Designing a Minibinder for Escherichia coli PaaI

Target, the acyl-coenzyme A thioesterase PaaI: SHKAWQNAHAMYENDACAKALGIDIISMDEGFAVVTMTVTAQMLNGHQSCHGGQLFSLADTAFAYACNSQGLAAVASACTIDFLRPGFAGDTLTATAQVRHQGKQTGVYDIEIVNQQQKTVALFRGKSHRIGGTITGEA

Starting binder, 85 residues: MVLEEEIIIAGRIVELFVPYSIKKNKKGTYDVYLSFMYSVDDQIQQASDVEDLGISSEAEAEREALRVAKRRFKEFKKEVEKELQ

Folding the sequences together gives this model.
């Protein structure tokens, strides 16, 4: 939706981490975000696959945009990730975040990362906590 | 660069990956760095190795690295097949 895109753009504007990782926003809706990242050589671990921390950061970025999509400021309170398939340099990874439950203060979101062949690379679950206030400062 | 193959062993889908790259060493020749990974039943196993190719030309080292990676891939595949049979 328009509001979800506005909130994501406001967050992205000052998101040095997402910019440094080359994360692009592909789609936004309420409780929903799709972002992409191309795996670079600088993201590789000692086994020449995408570092688990970089996969976590990609999923966490999708999670952050989804849980803030309605404009009420929220942060992560707990996250888990399962690594199912390695990512390699040159892969285009897509993270899709989707709300499973949103209460007044807490939400639960699932994030799936797939590669350019649509094979699942990682699964992530995030729990959000609304901290008061809005993303854009508008009430 | 990644060599990869999907095989079936005892009714299970097994994915094999051998990423490799070259890097110039202090002697002025190129090392090849390799990793050996397989995924079965949503679990990943991995190991790594490095070999000095003894080649100082980058273009020649890239070609030799591919030859080494293919040979090592065949050896790795045989080991995985033996282990998971």
């Amino acid at each position: 939706s328009h509001k979800a895109w506005q909130n994501a753009h406001a967050m992205y504007e000052n998101d040095a981490c997402a910019k440094a990782l080359g994360i692009d926003i592909i789609s936004m809706d309420e409780g929903f975000a799709v972002v992409t990242m191309t795996v670079t050589a600088q993201m590789l671990n000692g086994h020449q696959s995408c570092h688990g921390g970089q996969l976590f950061s990609l999923a966490d970025t999708a999670f952050a945009y989804a849980c803030n999509s309605q404009g009420l400021a929220a942060v992560a309170s707990a996250c888990t990730i399962d690594f199912l398939r390695p990512g390699f340099a040159g892969d285009t990874l897509t993270a899709t975040a989707q709300v499973r439950h949103q209460g007044k203060q807490t939400g639960v979101y699932d994030i799936e990362i797939v590669n350019q062949q649509q094979k699942t690379v990682a699964l992530f679950r995030g729990k959000s906590h609304r901290i008061g206030g809005t993303i854009t400062g508008e009430a | 660069m990644v060599l990869e193959e999907e095989i079936i062993i005892a009714g299970r889908i097994v994915e094999l990956f051998v990423p490799y790259s070259i890097k110039k060493n202090k002697k002025g020749t190129y090392d090849v760095y390799l990793s050996f990974m397989y995924s079965v039943d949503d679990q990943i196993q991995q190991a790594s190795d490095v070999e000095d190719l003894g080649i100082s030309s980058e273009a020649e080292a890239e070609r030799e690295a591919l030859r080494v990676a293919k040979r090592r891939f065949k050896e790795f595949k045989k080991e995985v097949e033996k282990e998971l049979q």

The site lies mainly on two target loops, one bearing polar His47, Gln48 and Ser49, the other Leu84, Arg85, Pro86 and Phe88. The binder faces them with four strands and also reaches target Lys119. All structures and binding changes here are computational predictions, unconfirmed by measurement. Each step mutates the working design, the best binder so far, and is compared with it.

Step 1. What do Phe17Tyr and Leu34Ile do? Prediction: Computed binding holds steady, and neither is kept. Tyr17, on strand 2, still rests against target Pro86 and Phe88 but leaves Arg85, while position 34 only grazes target Gln48 either way. Binder Ser35 gains a hydrogen bond to that glutamine as binder Ser21 and Tyr33 each lose one.

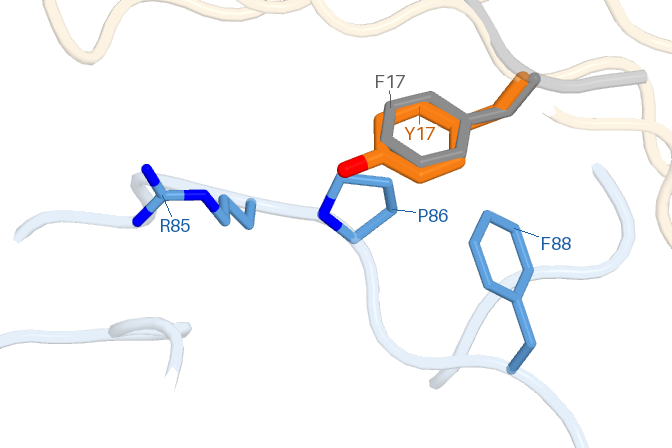
Phe17Tyr, with the old side chain gray, the new one orange, and target Arg85, Pro86 and Phe88 blue. In every panel, a dashed line is a polar contact in that particular model; the discussion ignores those that don't recur across predictions.

Step 2. How do Ser21His and Ile44Phe fare? Prediction: Computed binding goes down, so the pair is dropped. Binder Ser21 hydrogen-bonds to target Gln48, and Ile44, on strand 4, lies against target Leu84, Arg85 and Pro86. The mutant cannot be placed reliably. A rigid ring at 44 may fit that loop poorly, though either mutation could be responsible.

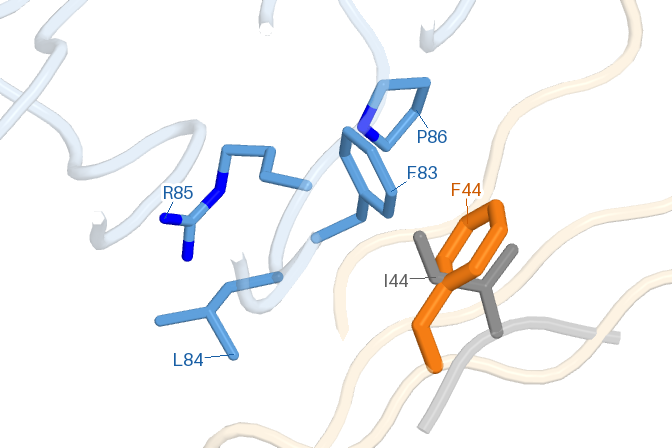
Ile44Phe beside target Phe83, Leu84, Arg85 and Pro86.

Step 3. What follows from Pro19Leu with Ser21Thr? Prediction: Computed binding goes down sharply, and the working design stands. On strand 2, Pro19 nestles against target Gln48 and Phe88, near the hydrogen bonds made by binder Ser21. No dependable model of the new contacts emerges. Leucine may be too long for proline's place, or threonine's extra methyl may disturb those bonds.

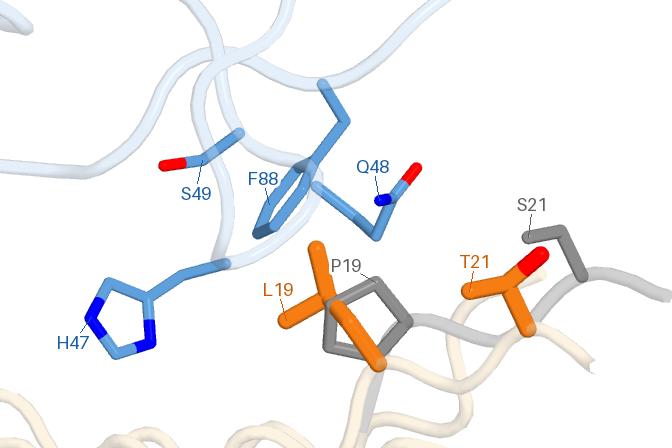
Pro19Leu and Ser21Thr with target His47, Gln48, Ser49 and Phe88.

Step 4. What is the effect of Ser35Gln and Gln46Thr? Prediction: Computed binding goes down a long way, and both are discarded. The original residues, on strands 3 and 4, both touch target His47, with Ser35 hydrogen-bonding to its backbone. The mutant's placement is uncertain, but lengthening one side chain and shortening the other plausibly spoils the fit around this histidine.

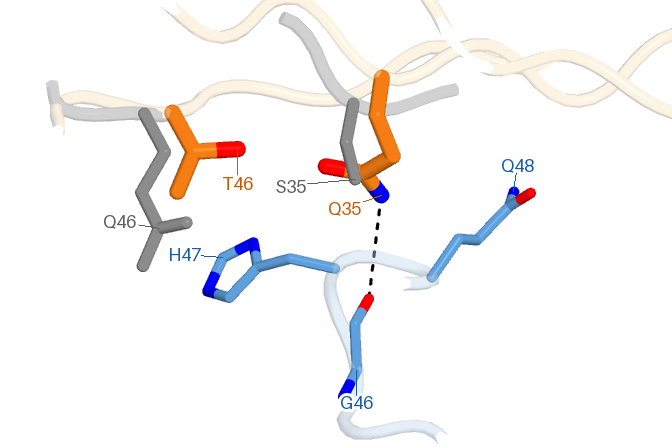
Ser35Gln and Gln46Thr near target Gly46, His47 and Gln48.

Step 5. What happens with Ser35Gly and Ser39Val? Prediction: Computed binding goes up, and both enter the working design. Gly35 gives up the hydrogen bond to target His47, while Val39 brushes target Pro86 as well as Leu84. Binder Tyr33 trades its backbone hydrogen bond to target Gln48 for packing. Extra room at 35 or a more hydrophobic, strand-favoring residue at 39 may help, but the contacts offer no clear explanation.

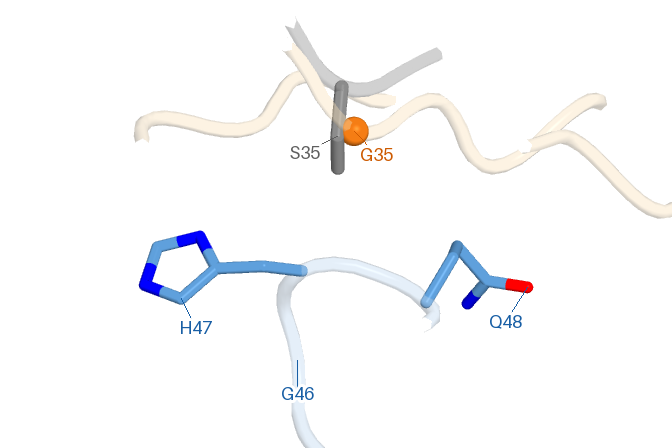
Ser35Gly with target Gly46, His47 and Gln48.

Step 6. How does the design respond to Pro19Leu and Ile44Met? Prediction: Computed binding goes down steeply, so neither stays. Beforehand, binder Pro19 meets target Gln48 and Phe88, and binder Ile44 spans target Phe83 to Pro86; afterward, the binding geometry is unresolved. Two large losses now share Pro19Leu, suggesting that proline's compact ring or constrained backbone matters.

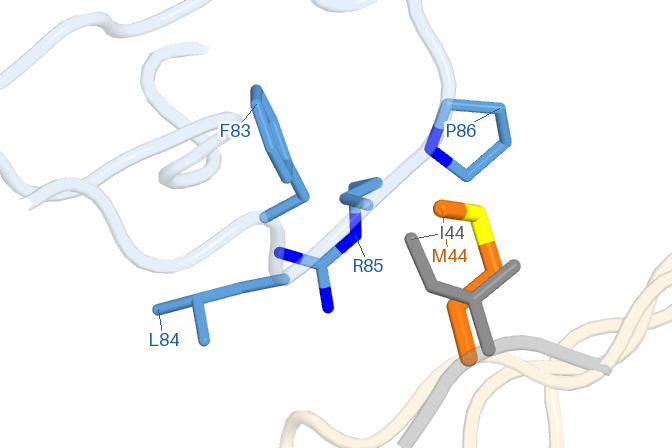
Ile44Met alongside target Phe83, Leu84, Arg85 and Pro86.

Step 7. What comes of Val2His and Ser21Gln? Prediction: Computed binding is about level, and the working design stays. His2 leans on target Phe88 as valine does. Gln21 exchanges serine's hydrogen bond for glancing contact with target Ala41, Leu44 and Gln48. Binder Glu15 also loses its salt bridge to target Lys119, and binder Tyr33 its packing on target Gln48, so these contacts seem dispensable.

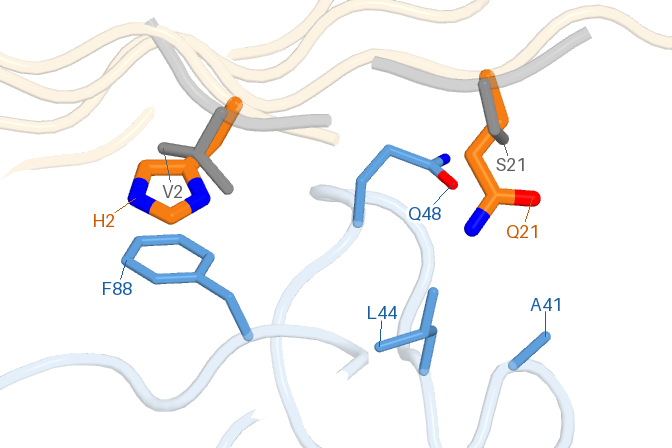
Ser21Gln and Val2His with target Ala41, Leu44, Gln48 and Phe88.

Step 8. Where do Ile44Trp and Ala47Gln lead? Prediction: Computed binding probably goes down, and the pair is set aside. Trp44 hydrogen-bonds to the backbone of target Phe83 but retains only Pro86 among isoleucine's packing partners. Binder position 47 keeps its backbone hydrogen bond to target His47. The bulky indole may follow the loop less closely than an aliphatic chain.

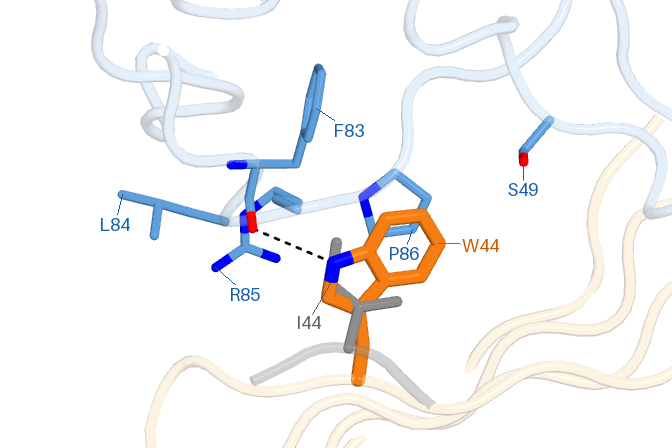
Ile44Trp near target Ser49, Phe83, Leu84, Arg85 and Pro86.

Step 9. What results from Glu15Trp and Pro19Met? Prediction: Computed binding goes down heavily, and both are rejected. Tryptophan cannot form Glu15's salt bridges to target Arg85 and Lys119, and methionine replaces the proline against target Gln48 and Phe88. With no trustworthy model of the complex, the loss could reflect either change or both.

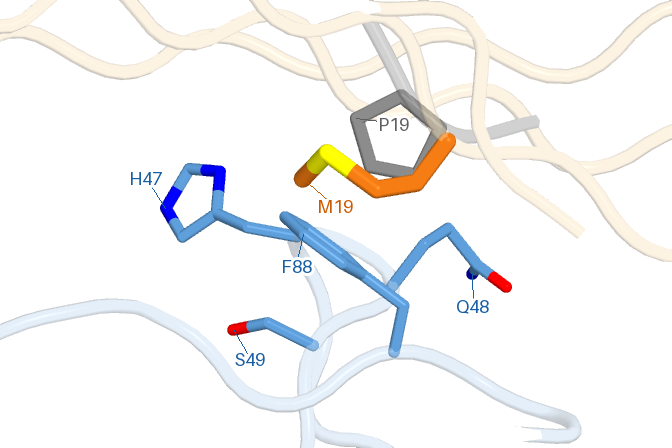
Pro19Met beside target His47, Gln48, Ser49 and Phe88.

Step 10. How do Glu15Tyr and Ser48Glu compare with the working design? Prediction: Computed binding goes down, so neither is adopted. Tyr15 lies against target Arg85 but forfeits both salt bridges. Binder Ser48 hydrogen-bonds to target His47 and the Gly46 backbone, whereas Glu48 touches both and bonds to the His47 backbone. Although binder Gln46 gains a hydrogen bond to that histidine, lost charge at 15 or added bulk and charge at 48 may outweigh it.

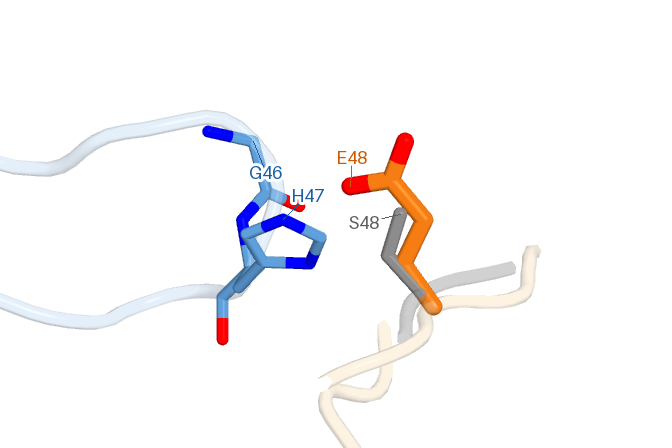
Ser48Glu with target Gly46 and His47.

Step 11. What do Glu15Asp and Ala47Ser do? Prediction: Computed binding goes up, and both are carried forward. The shorter Asp15 keeps the salt bridge to target Arg85 but lets go of Lys119. Ser47 makes the same backbone hydrogen bond to target His47 as alanine. A less flexible acid might pair with arginine more easily, but no new contact accounts for the gain, and neither mutation is tested alone.

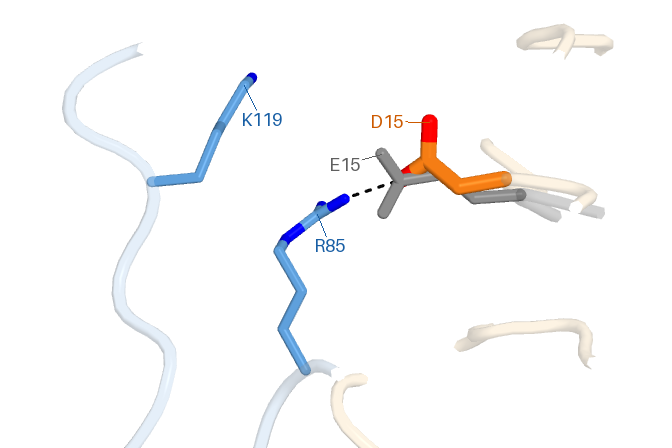
Glu15Asp with target Arg85 and Lys119.

Step 12. What happens when Phe17Tyr accompanies Ile44Met? Prediction: Computed binding hardly moves, leaving the working design as it is. Tyr17 adds a hydrogen bond to target Arg85, and Met44 covers the same residues as isoleucine. Binder Glu6 and Asp15 gain salt bridges to target Lys119, and binder Val39 meets target Arg85, without evident benefit. Methionine's acceptance here points further to Pro19Leu as the problem in step 6.

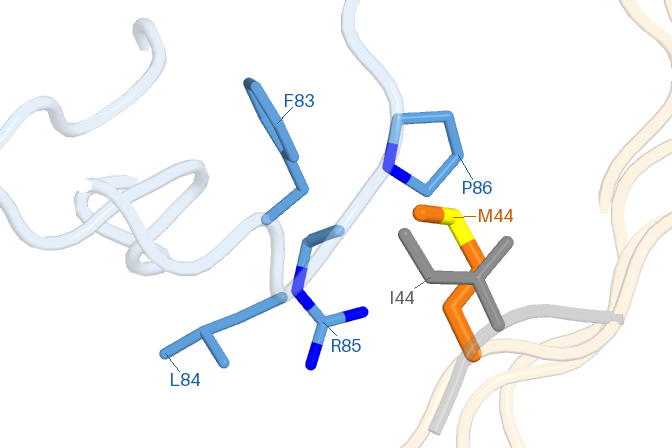
Ile44Met near target Phe83, Leu84, Arg85 and Pro86.

Step 13. How do Met37Ala and Ile44Met fare? Prediction: Computed binding goes up, and the working design takes both. Met37, on strand 3, contacts target His47, Ser49, Pro86 and Phe88, whereas alanine merely skims Pro86. Met44 keeps target Phe83, Arg85 and Pro86 but not Leu84, and binder Gln46 gains a hydrogen bond to target Ser49. Less bulk at 37 may let the sheet settle differently, perhaps with help from Met44.

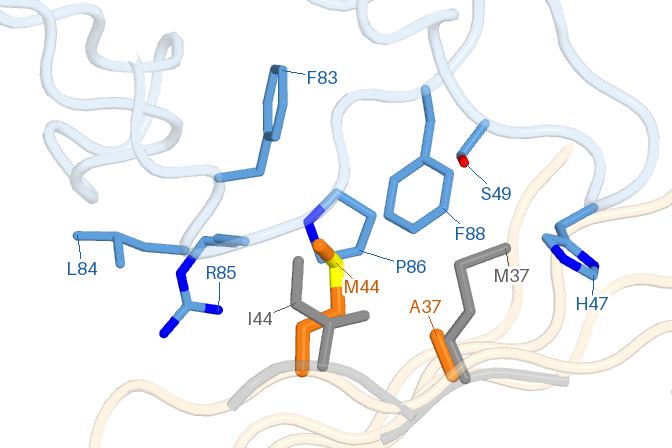
Ile44Met and Met37Ala with target His47, Ser49, Phe83 to Pro86, and Phe88.

Step 14. What is the effect of Ile9Val and Phe17Tyr? Prediction: Computed binding is essentially unchanged, and neither is retained. Position 9 has no lasting target contact in either form. Tyr17 again hydrogen-bonds to target Arg85 while resting on Pro86 and Phe88, and the other contacts gained in step 12 return. The new polar interactions may only repay the cost of displacing water.

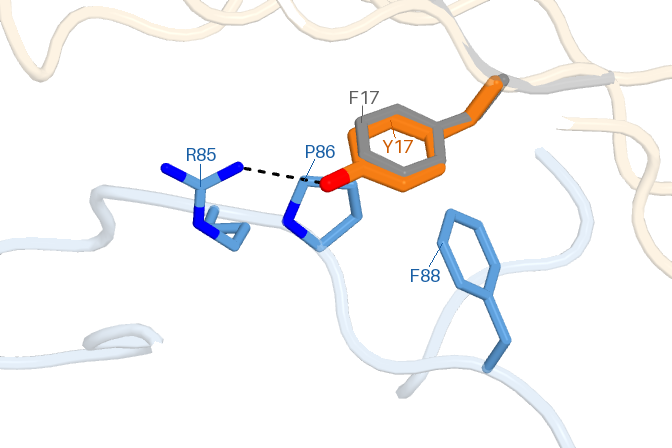
Phe17Tyr beside target Arg85, Pro86 and Phe88.

Step 15. What follows from Ser21Arg and Tyr33Arg? Prediction: Computed binding stays about the same, so the pair is left out. Arg21 hydrogen-bonds to target Gln48 as serine does, and Arg33 takes over tyrosine's packing against it. With a polar tip on a long hydrocarbon stem, arginine seems able to fill both roles.

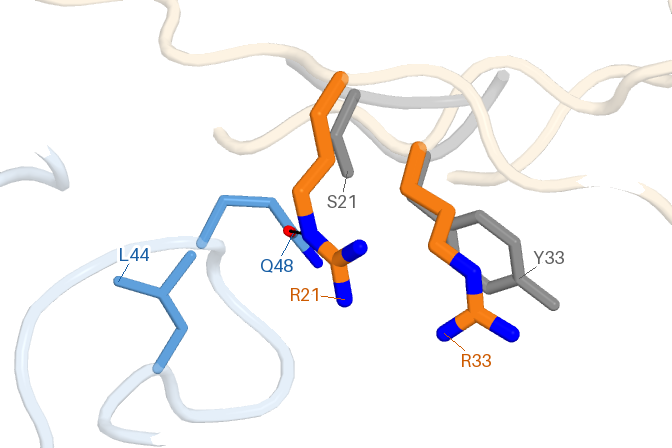
Ser21Arg and Tyr33Arg with target Leu44 and Gln48.

The best design overall comes from step 13 and carries Glu15Asp, Ser35Gly, Met37Ala, Ser39Val, Ile44Met and Ala47Ser. Its computed binding is far above the start's, and its interface is predicted with moderate confidence.

Final binder: MVLEEEIIIAGRIVDLFVPYSIKKNKKGTYDVYLGFAYVVDDQMQQSSDVEDLGISSEAEAEREALRVAKRRFKEFKKEVEKELQ

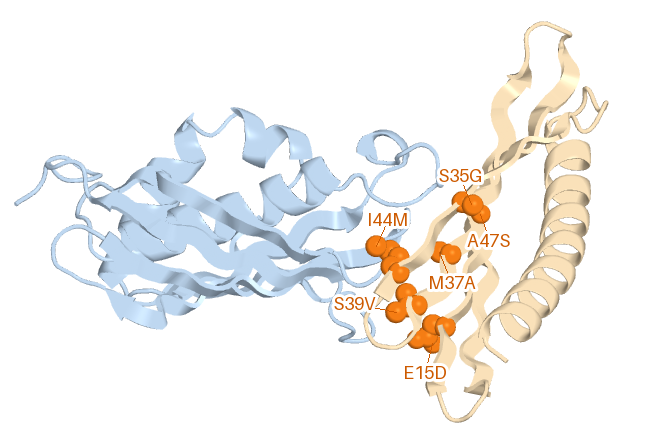
The final complex, with the target pale blue, the binder pale orange, and side chains that differ from the start as orange spheres.

For this target, the predictions favor a binder with proline at 19 against target Gln48 and Phe88, an aromatic ring at 17 over target Pro86 and Phe88, and an acid at 15, aspartate in the best design, facing target Arg85. They also favor isoleucine or methionine at 44 along target Phe83 to Pro86, and the binder's neutral, polar Gln46 and Ser48 around target His47. Small residues at 35 and 37, valine at 39 and serine at 47 accompany gains, while positions 2, 21 and 33 accept some polar substitutes.

The predictions argue against replacing binder Pro19, placing aromatic rings at 15 or 44, and lengthening the side chains at 35 or 48. Because the mutations all come in pairs, each single-position preference remains an inference.